Side-chain substitutions in a minibinder against a PTS EIIA domain

The starting design was a helical minibinder of 87 residues, modelled against a PTS EIIA type-1 domain-containing protein from Enterococcaceae. All structures and effects described here were computed, and none was tested experimentally.

Target: MFSLFKKKKAALHSPTTGTLIPLSKVSDPVFAEGMMGPGVAIEPSIAEIYSPVEGTITTVFPTKHAIGIKSKNGKEILLHIGIDTVELNGEGFDIQVKEGDKVSPDTLLVRVDHSLLKAKGKASTLMVLFPEEKDLPSVQERSVSAKEEIFSLD

Starting design: MVPAKIKRLIFQAYDIARLPPEEREELRRPLKREMRKVSPELGEFELTEEFFEDLKRASESSEEFRKFLEKILEDPALRGALEDWLE

In silico complex, binder last:
């Protein structure tokens, strides 16, 4: 009965299949040291990137390498796909969403051509950033599958 | 707390700053549009080549990035939003 008064519990889901690592391990020092907010990173093994949360797309960068999302529970999230990938100017990113779209962990956001990124000398490291948060739960390096819950956002 | 909209704008500028100057121009206008959505005052902020060169230098370390943020705190529109960022 009183469950109708509670919001659905929010969780961070892995946006892709690969290796989850602490954000501090990424090669860009501004991101690794949390200047853009705390977060996690995933080294992807598949092309598909799904929404890490239930929410709404707030922006798709013109160069398609970064996507902003606001979760249903009000968290601001920024997905940054790869390192220095702004230089590709959209090449290698097959975007599936636009600003205003409602999304869930089952929603495909973008397909990434990792072979192209590698050919251009770019790392494919995916960063999931929370610009308005001070801290997040610690993570340890481990394998994750796309859509797998990583931790609670409540 | 720094508003996510402000961080997102600086995030976008950070990426743009790492491009060769000639490639920045195409992305400057979309960034200006996003700035205007936040406020008219931000829409008037000049995205000069000096601004981008400073931000590119700032990309080299968190210390340099903090110095960059301290420099732009002179803009009254950004001051309150950025003070928490320097904690």
């Amino acid at each position: 009965m009183f469950s109708l008064f509670k919001k659905k519990k929010a969780a961070l889901h892995s946006p892709t299949t690969g290796t989850l690592i602490p954000l501090s391990k990424v090669s860009d020092p501004v991101f690794a040291e949390g200047m853009m907010g705390p977060g996690v990173a995933i080294e992807p093994s598949i092309a598909e990137i799904y929404s890490p949360v239930e929410g709404t797309i707030t922006t798709v960068f013109p160069t398609k390498h970064a996507i902003g999302i606001k979760s249903k529970n009000g968290k601001e999230i920024l997905l940054h796909i790869g390192i220095d990938t702004v230089e590709l100017n959209g090449e290698g990113f097959d975007i599936q969403v636009k600003e205003g779209d409602k999304v869930s962990p089952d929603t495909l956001l973008v397909r990434v051509d990792h072979s192209l990124l590698k050919a251009k000398g770019k790392a494919s490291t995916l960063m999931v950033l929370f610009p308005e948060e001070k801290d997040l739960p610690s993570v340890q390096e481990r394998s994750v599958s796309a859509k797998e819950e990583i931790f609670s956002l409540d | 707390m720094v508003p996510a909209k402000i961080k997102r704008l600086i995030f976008q500028a950070y990426d743009i700053a790492r491009l060769p100057p000639e490639e920045r121009e195409e992305l400057r206008r979309p960034l200006k549009r996003e700035m205007r959505k936040v406020s008219p005052e931000l829409g008037e902020f000049e995205l000069t080549e000096e601004f981008f060169e400073d931000l590119k230098r700032a990309s080299e370390s968190s210390e340099e990035f903090r110095k960059f943020l301290e420099k732009i705190l002179e803009d009254p529109a950004l001051r309150g939003a950025l003070e928490d960022w320097l904690e």

Binder helix 1 supplied much of the interface. Its F11 lay against a largely hydrophobic patch formed by target F31, M36, L78, H80 and L129. Nearby, binder Y14 hydrogen-bonded to target D28, binder D15 to target H65 and H80, and binder R18 formed salt bridges with target D28 and D84. Binder A4 and K7 held the target loop at P131 and E132, while binder F65 and W85 covered target M35 and M36.

Each mutant was compared with its parent, the best design up to that point. Substitutions always refer to the binder.

1. K37R changed a helix 2 lysine that only grazed target E99. The predicted interaction with the target was unaffected. Arginine kept both the positive charge and the marginal contact, which probably explains the tie. The starting design remained the parent.

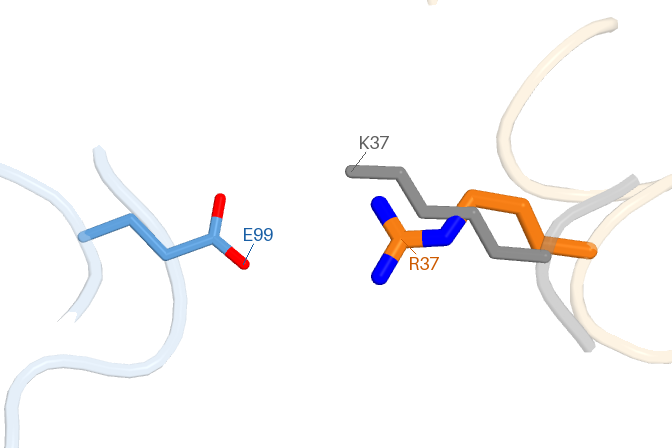
K37R beside target E99, with the old side chain gray, the new one orange and target residues blue. Here and below, any dashes link polar atoms that lie close in one sampled model; the text counts only contacts that most of the models share.

2. K37Y put an aromatic ring in place of the same lysine near target E99. Its predicted effect was to reduce binding, and it was dropped. The mutant could not be placed reliably on the target. Since arginine was tolerated, the position may prefer a flexible, positively charged side chain.

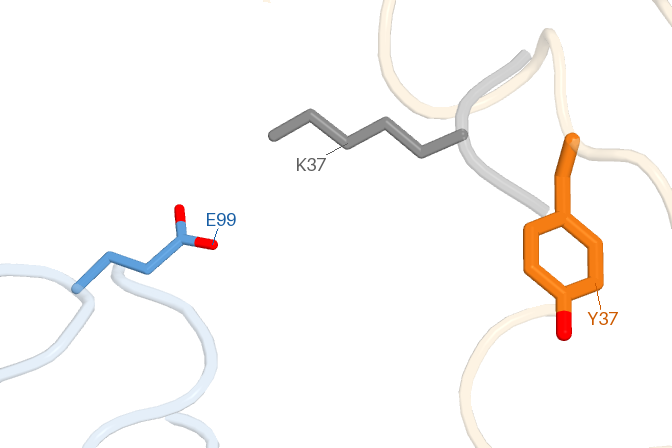
K37Y laid onto the parent's pose, with target E99.

3. S61Y replaced a loop serine that lightly brushed target P29 and V30. It seemed to leave predicted affinity lower, so serine stayed. No dependable binding geometry emerged, though a large ring may be hard to fit so near this target helix.

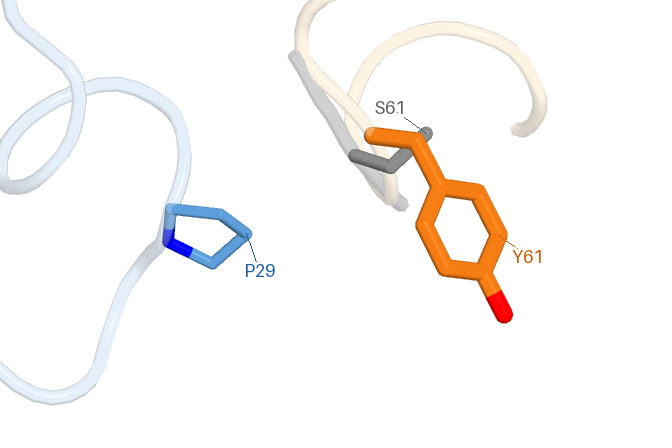
S61Y with target P29.

4. R18Y/S59L altered the loop arginine that paired with target D28 and D84, along with a helix 4 serine at the fringe of target P29 and V30. The prediction was unfavorable, and neither substitution was kept. The complex was poorly defined. Removing a positive charge beside the aspartates was a plausible cause, but the two changes were not tested separately.

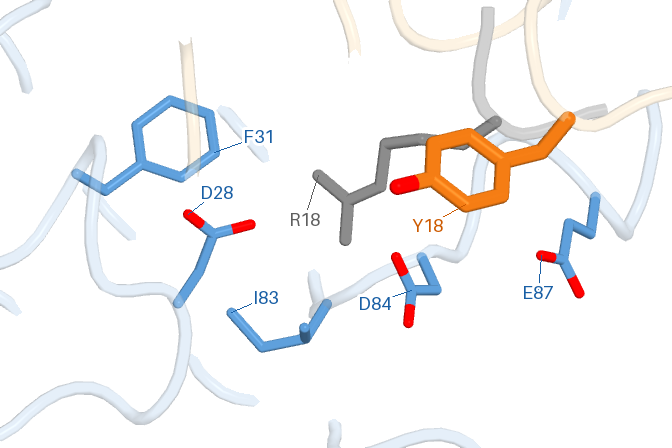
R18Y laid onto the parent's pose, with target D28, F31, I83, D84 and E87.

5. M1Y exchanged the first residue of the binder, which rested against target E132. The modelled interaction suffered, and methionine was retained. With the mutant's placement uncertain, there were no contacts to explain the loss.

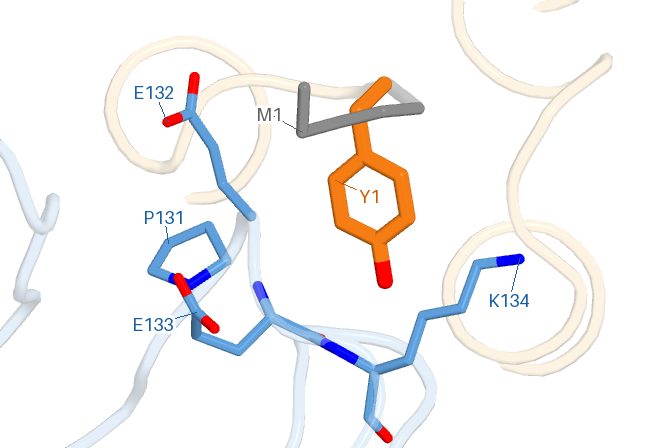
M1Y laid onto the parent's pose, with target P131, E132, E133 and K134.

6. A58L enlarged a helix 4 alanine that just reached target V30. Relative to the parent, it reduced predicted binding and was set aside. No reliable complex was obtained. Leucine may have crowded the interface or the binder's own helices.

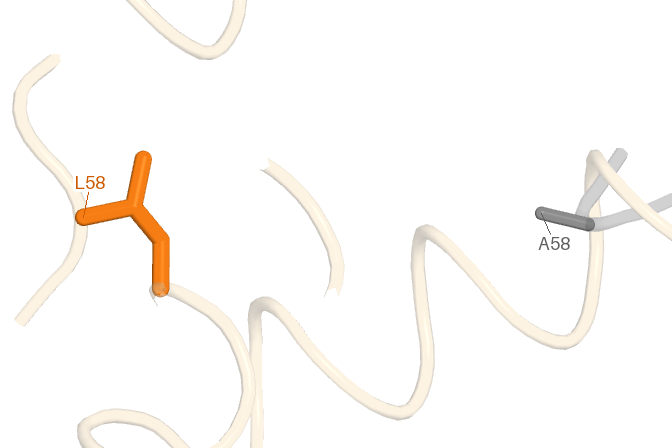
A58L laid onto the parent's pose, with no target residue near enough to draw.

7. E87V replaced the binder's last residue, a glutamate that formed a salt bridge with target K134. Computed affinity appeared to stay where it was, and the parent stood. Valine made no lasting target contact, and binder F11 lost touch with target L129. The salt bridge probably contributed little, as is common at a mobile chain end.

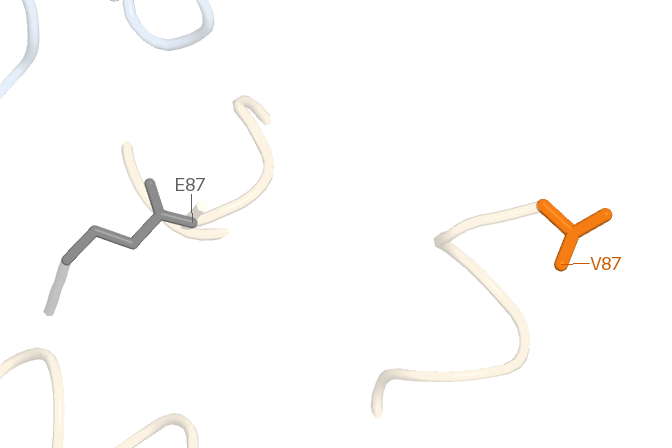
E87V with the parent laid onto the mutant's pose and no target residue near enough to draw.

8. S61D introduced a negative charge at the loop serine bordering target P29 and V30. The prediction showed essentially no effect, so the parent was unchanged. Aspartate had no persistent contact with the target. Taken with S61Y, this suggested that bulk mattered more here than the serine's faint contacts.

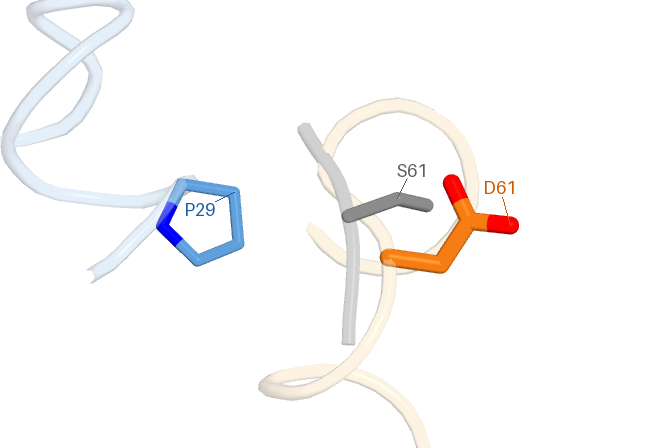
S61D with target P29.

9. E87D shortened the terminal side chain that paired with target K134 while keeping its charge. The modelled interaction was unaffected, and the substitution was not adopted. Aspartate did not maintain the salt bridge, which again implied that the pairing was dispensable.

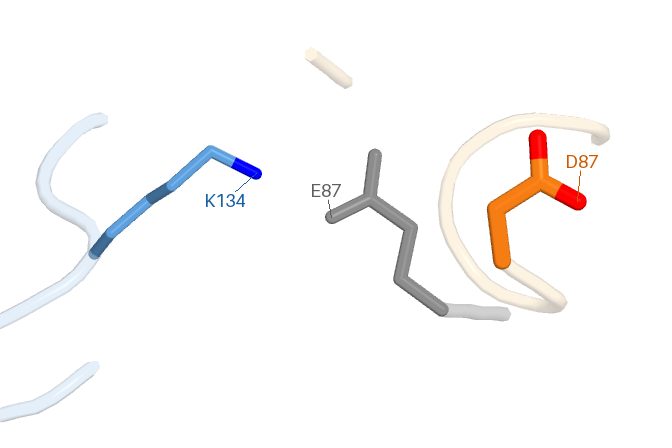
E87D with target K134.

10. P40E replaced a helix 3 proline that had no regular contact with the target. It reduced predicted binding, so proline was kept. The mutant found no well-defined position, and contacts did not explain the result. Proline restricts the backbone and may have helped to set the binder's shape.

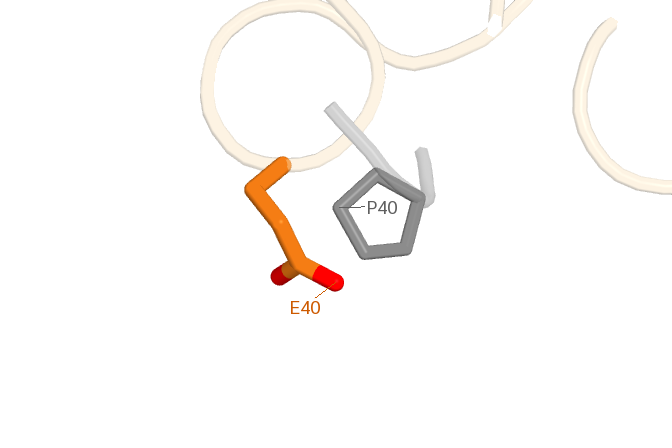
P40E laid onto the parent's pose, with no target residue near enough to draw.

11. F65L changed a helix 5 phenylalanine that lay across target V30, M35 and M36. Predicted affinity seemed to remain where it was, and the starting design was still the parent. Leucine reached target V30 and M35 but not M36, while binder F11 traded target L129 for A66. A smaller hydrophobic side chain was apparently sufficient.

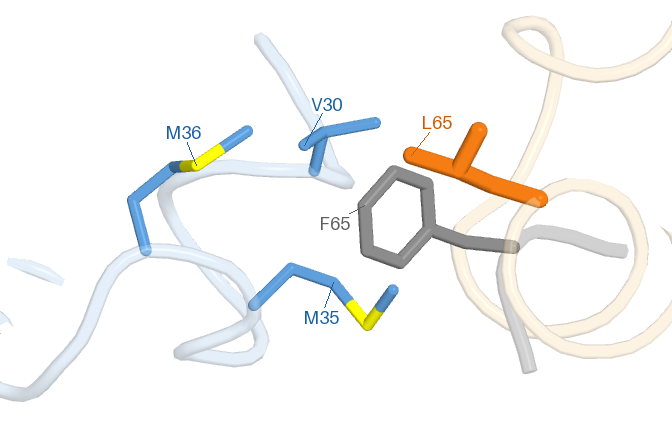
F65L with target V30, M35 and M36.

12. S62A removed the hydroxyl from a helix 5 serine that hydrogen-bonded to target E33 and touched M35. The predicted interaction benefited, and this mutant became the parent. Alanine sat against target E33 without the hydrogen bond, so contacts alone did not explain the gain. Alanine favors helices more than serine does, and an exposed hydrogen bond may have been worth little in competition with water.

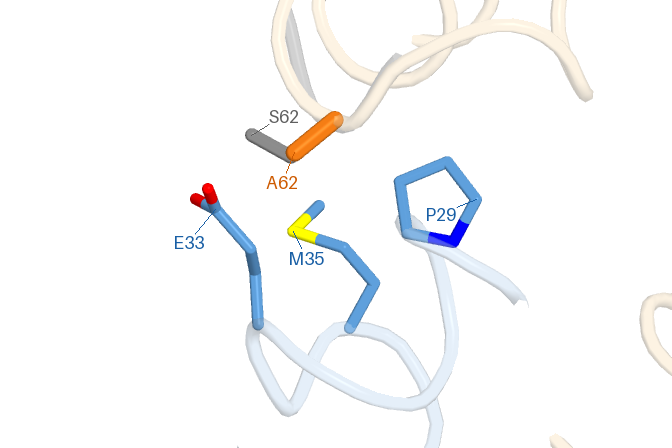
S62A with target P29, E33 and M35.

13. D15E/L27A lengthened the helix 1 aspartate that hydrogen-bonded to target H65 and touched V86, and trimmed a helix 2 leucine lying on target T63. Together they reduced predicted binding, and both were discarded. Glutamate kept the bond to H65 but lost V86, and alanine made no stable contact. Binder A4 and K7 also lost their hydrogen bonds to target E132 and P131. The longer acid may have displaced helix 1, although the missing leucine could also have been responsible.

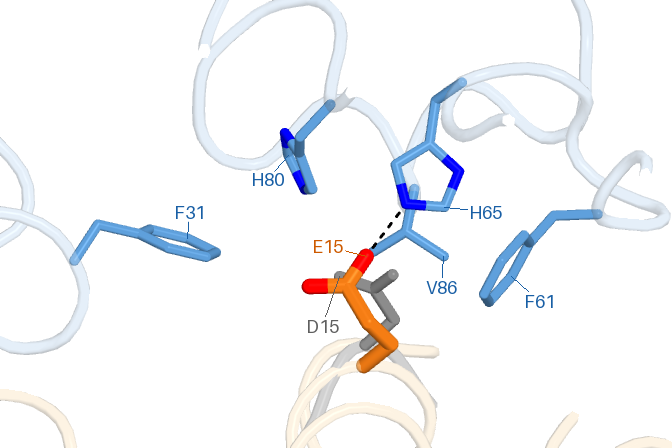
D15E with target F31, F61, H65, H80 and V86.

14. Q12F replaced a helix 1 glutamine that leaned on target F61. The prediction was favorable, and Q12F joined S62A in the parent. The ring contacted target F61, P62 and V86, and binder E26 gained a hydrogen bond to target N89. Covering more nonpolar surface probably outweighed the costs: binder F11 and Y14 lost some packing, and binder E23 approached the like charge of target E87.

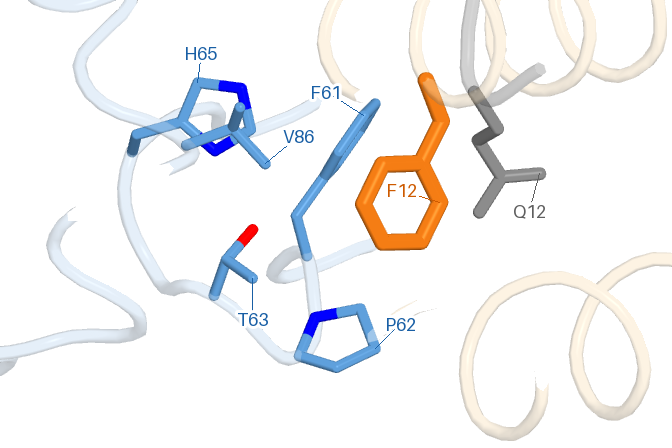
Q12F with target F61, P62, T63, H65 and V86.

15. F11L/S59R changed the central phenylalanine, which in this parent touched target V30, F31, M35 and M36, and the serine at the edge of target P29 and V30. The modelled interaction benefited, and both were carried forward. Leucine settled against target F31, M36, L78 and H80, and arginine formed a salt bridge with target D84. Binder Y14 and W85 gained contact with target M36, and binder E23 no longer lay close to target E87. Better seating, the added charge pair or both could account for the gain.

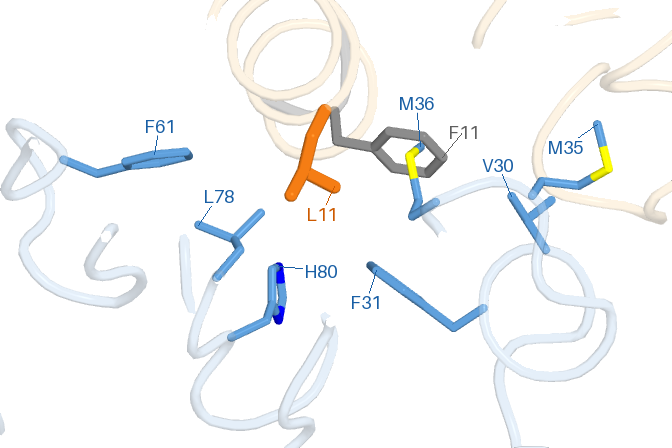
F11L with target V30, F31, M35, M36, F61, L78 and H80.

16. R59K/A62F exchanged the arginine paired with target D84 and the alanine resting on target E33 and M35. The pair sharply reduced predicted binding, and the parent was retained. Lysine touched target P29 and made no salt bridge. Phenylalanine contacted target M35, with a backbone hydrogen bond to E33, while binder Y14 lost packing against target D28 and F31. The lost charge pair and the added bulk were both plausible causes, and their shares could not be separated.

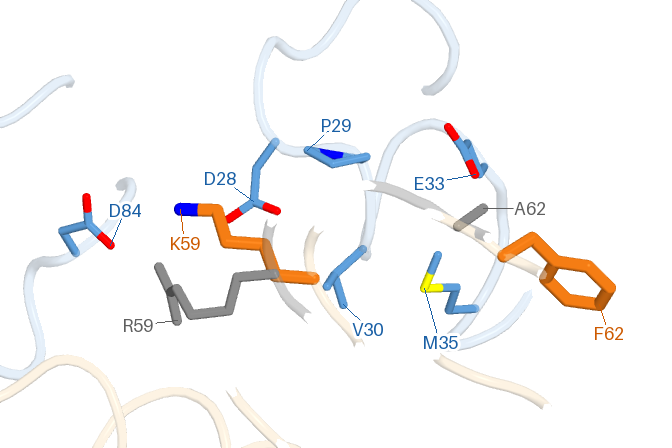
R59K/A62F with target D28, P29, V30, E33, M35 and D84.

17. L19R put a positive charge in place of a loop leucine that lay against target E87. It appeared to leave predicted affinity far lower and was not kept. Arginine formed a salt bridge with that glutamate but also came near the positive target K122. Binder F12 lost contact with target H65, and binder Y14 with target F31 and M36. Repulsion and disturbed central packing probably cost more than the salt bridge returned.

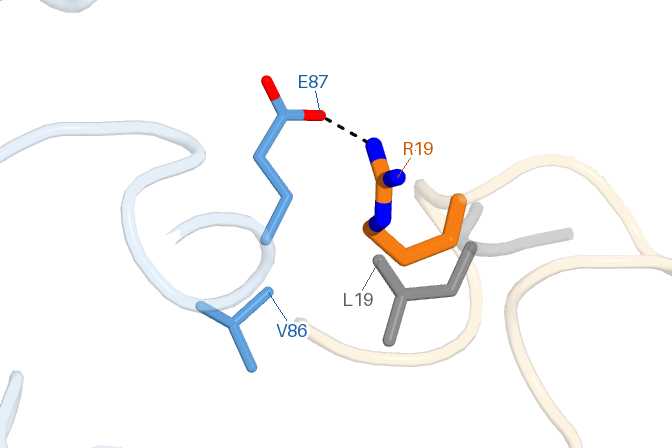
L19R with target V86 and E87.

18. L11V shortened the helix 1 leucine that contacted target F31, M36, L78 and H80. The computed effect was favorable, and valine was kept. It retained target F31, M36 and L78 and exchanged H80 for F61, while binder R18 gained packing against target D84. Valine is usually less suited to a helix than leucine, so the gain more likely came from a better fit of helix 1 against the target.

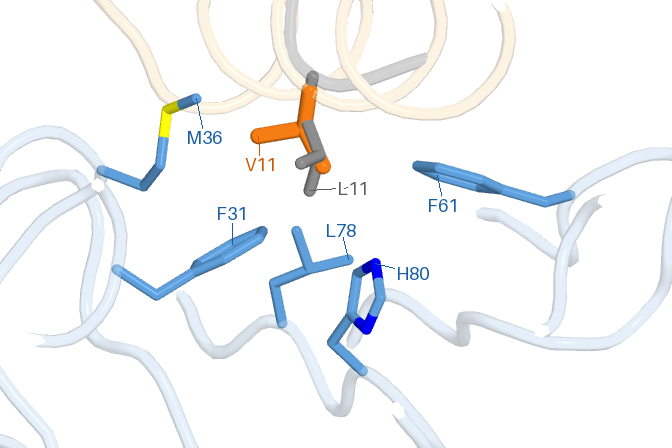
L11V with target F31, M36, F61, L78 and H80.

The best design overall was mutant 18, which carried F11V/Q12F/S59R/S62A relative to the start. Its interface was modelled with confidence, and its predicted binding was far better than that of the starting design.

Final design: MVPAKIKRLIVFAYDIARLPPEEREELRRPLKREMRKVSPELGEFELTEEFFEDLKRARESAEEFRKFLEKILEDPALRGALEDWLE

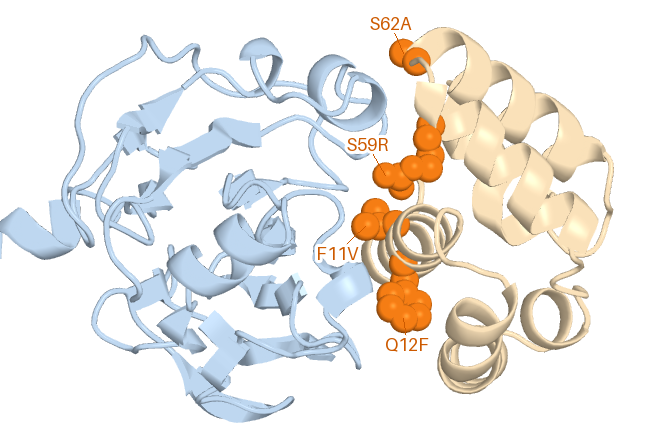
The whole final complex, with the target pale blue, the binder pale orange and the side chains of F11V/Q12F/S59R/S62A as orange spheres.

For this target, the predictions favored a helix with well-fitted hydrophobic side chains at its center. Binder position 11 did best with a compact one, valine, against target F31, M36, F61 and L78, and position 12 with an aromatic ring over target F61 and P62. Near target M35, binder position 62 did best with alanine, while position 65 accepted phenylalanine or leucine.

Around that center, the favored design matched the target's polar groups. Binder R18 and R59 faced the acidic patch of target D28 and D84, binder Y14 hydrogen-bonded to target D28, and binder D15 to target H65 and H80. Binder A4, K7, R8 and W85 extended the interface. The individual worth of these residues was not isolated.

The predictions argued against bulky side chains at binder positions 58 and 61, tyrosine at 1 or 37, glutamate in place of P40, and especially arginine at 19, near target K122. They did not reward polar contacts for their own sake: the salt bridge to target K134 was dispensable, and a new one to target E87 did not rescue a mutant that had lost central packing.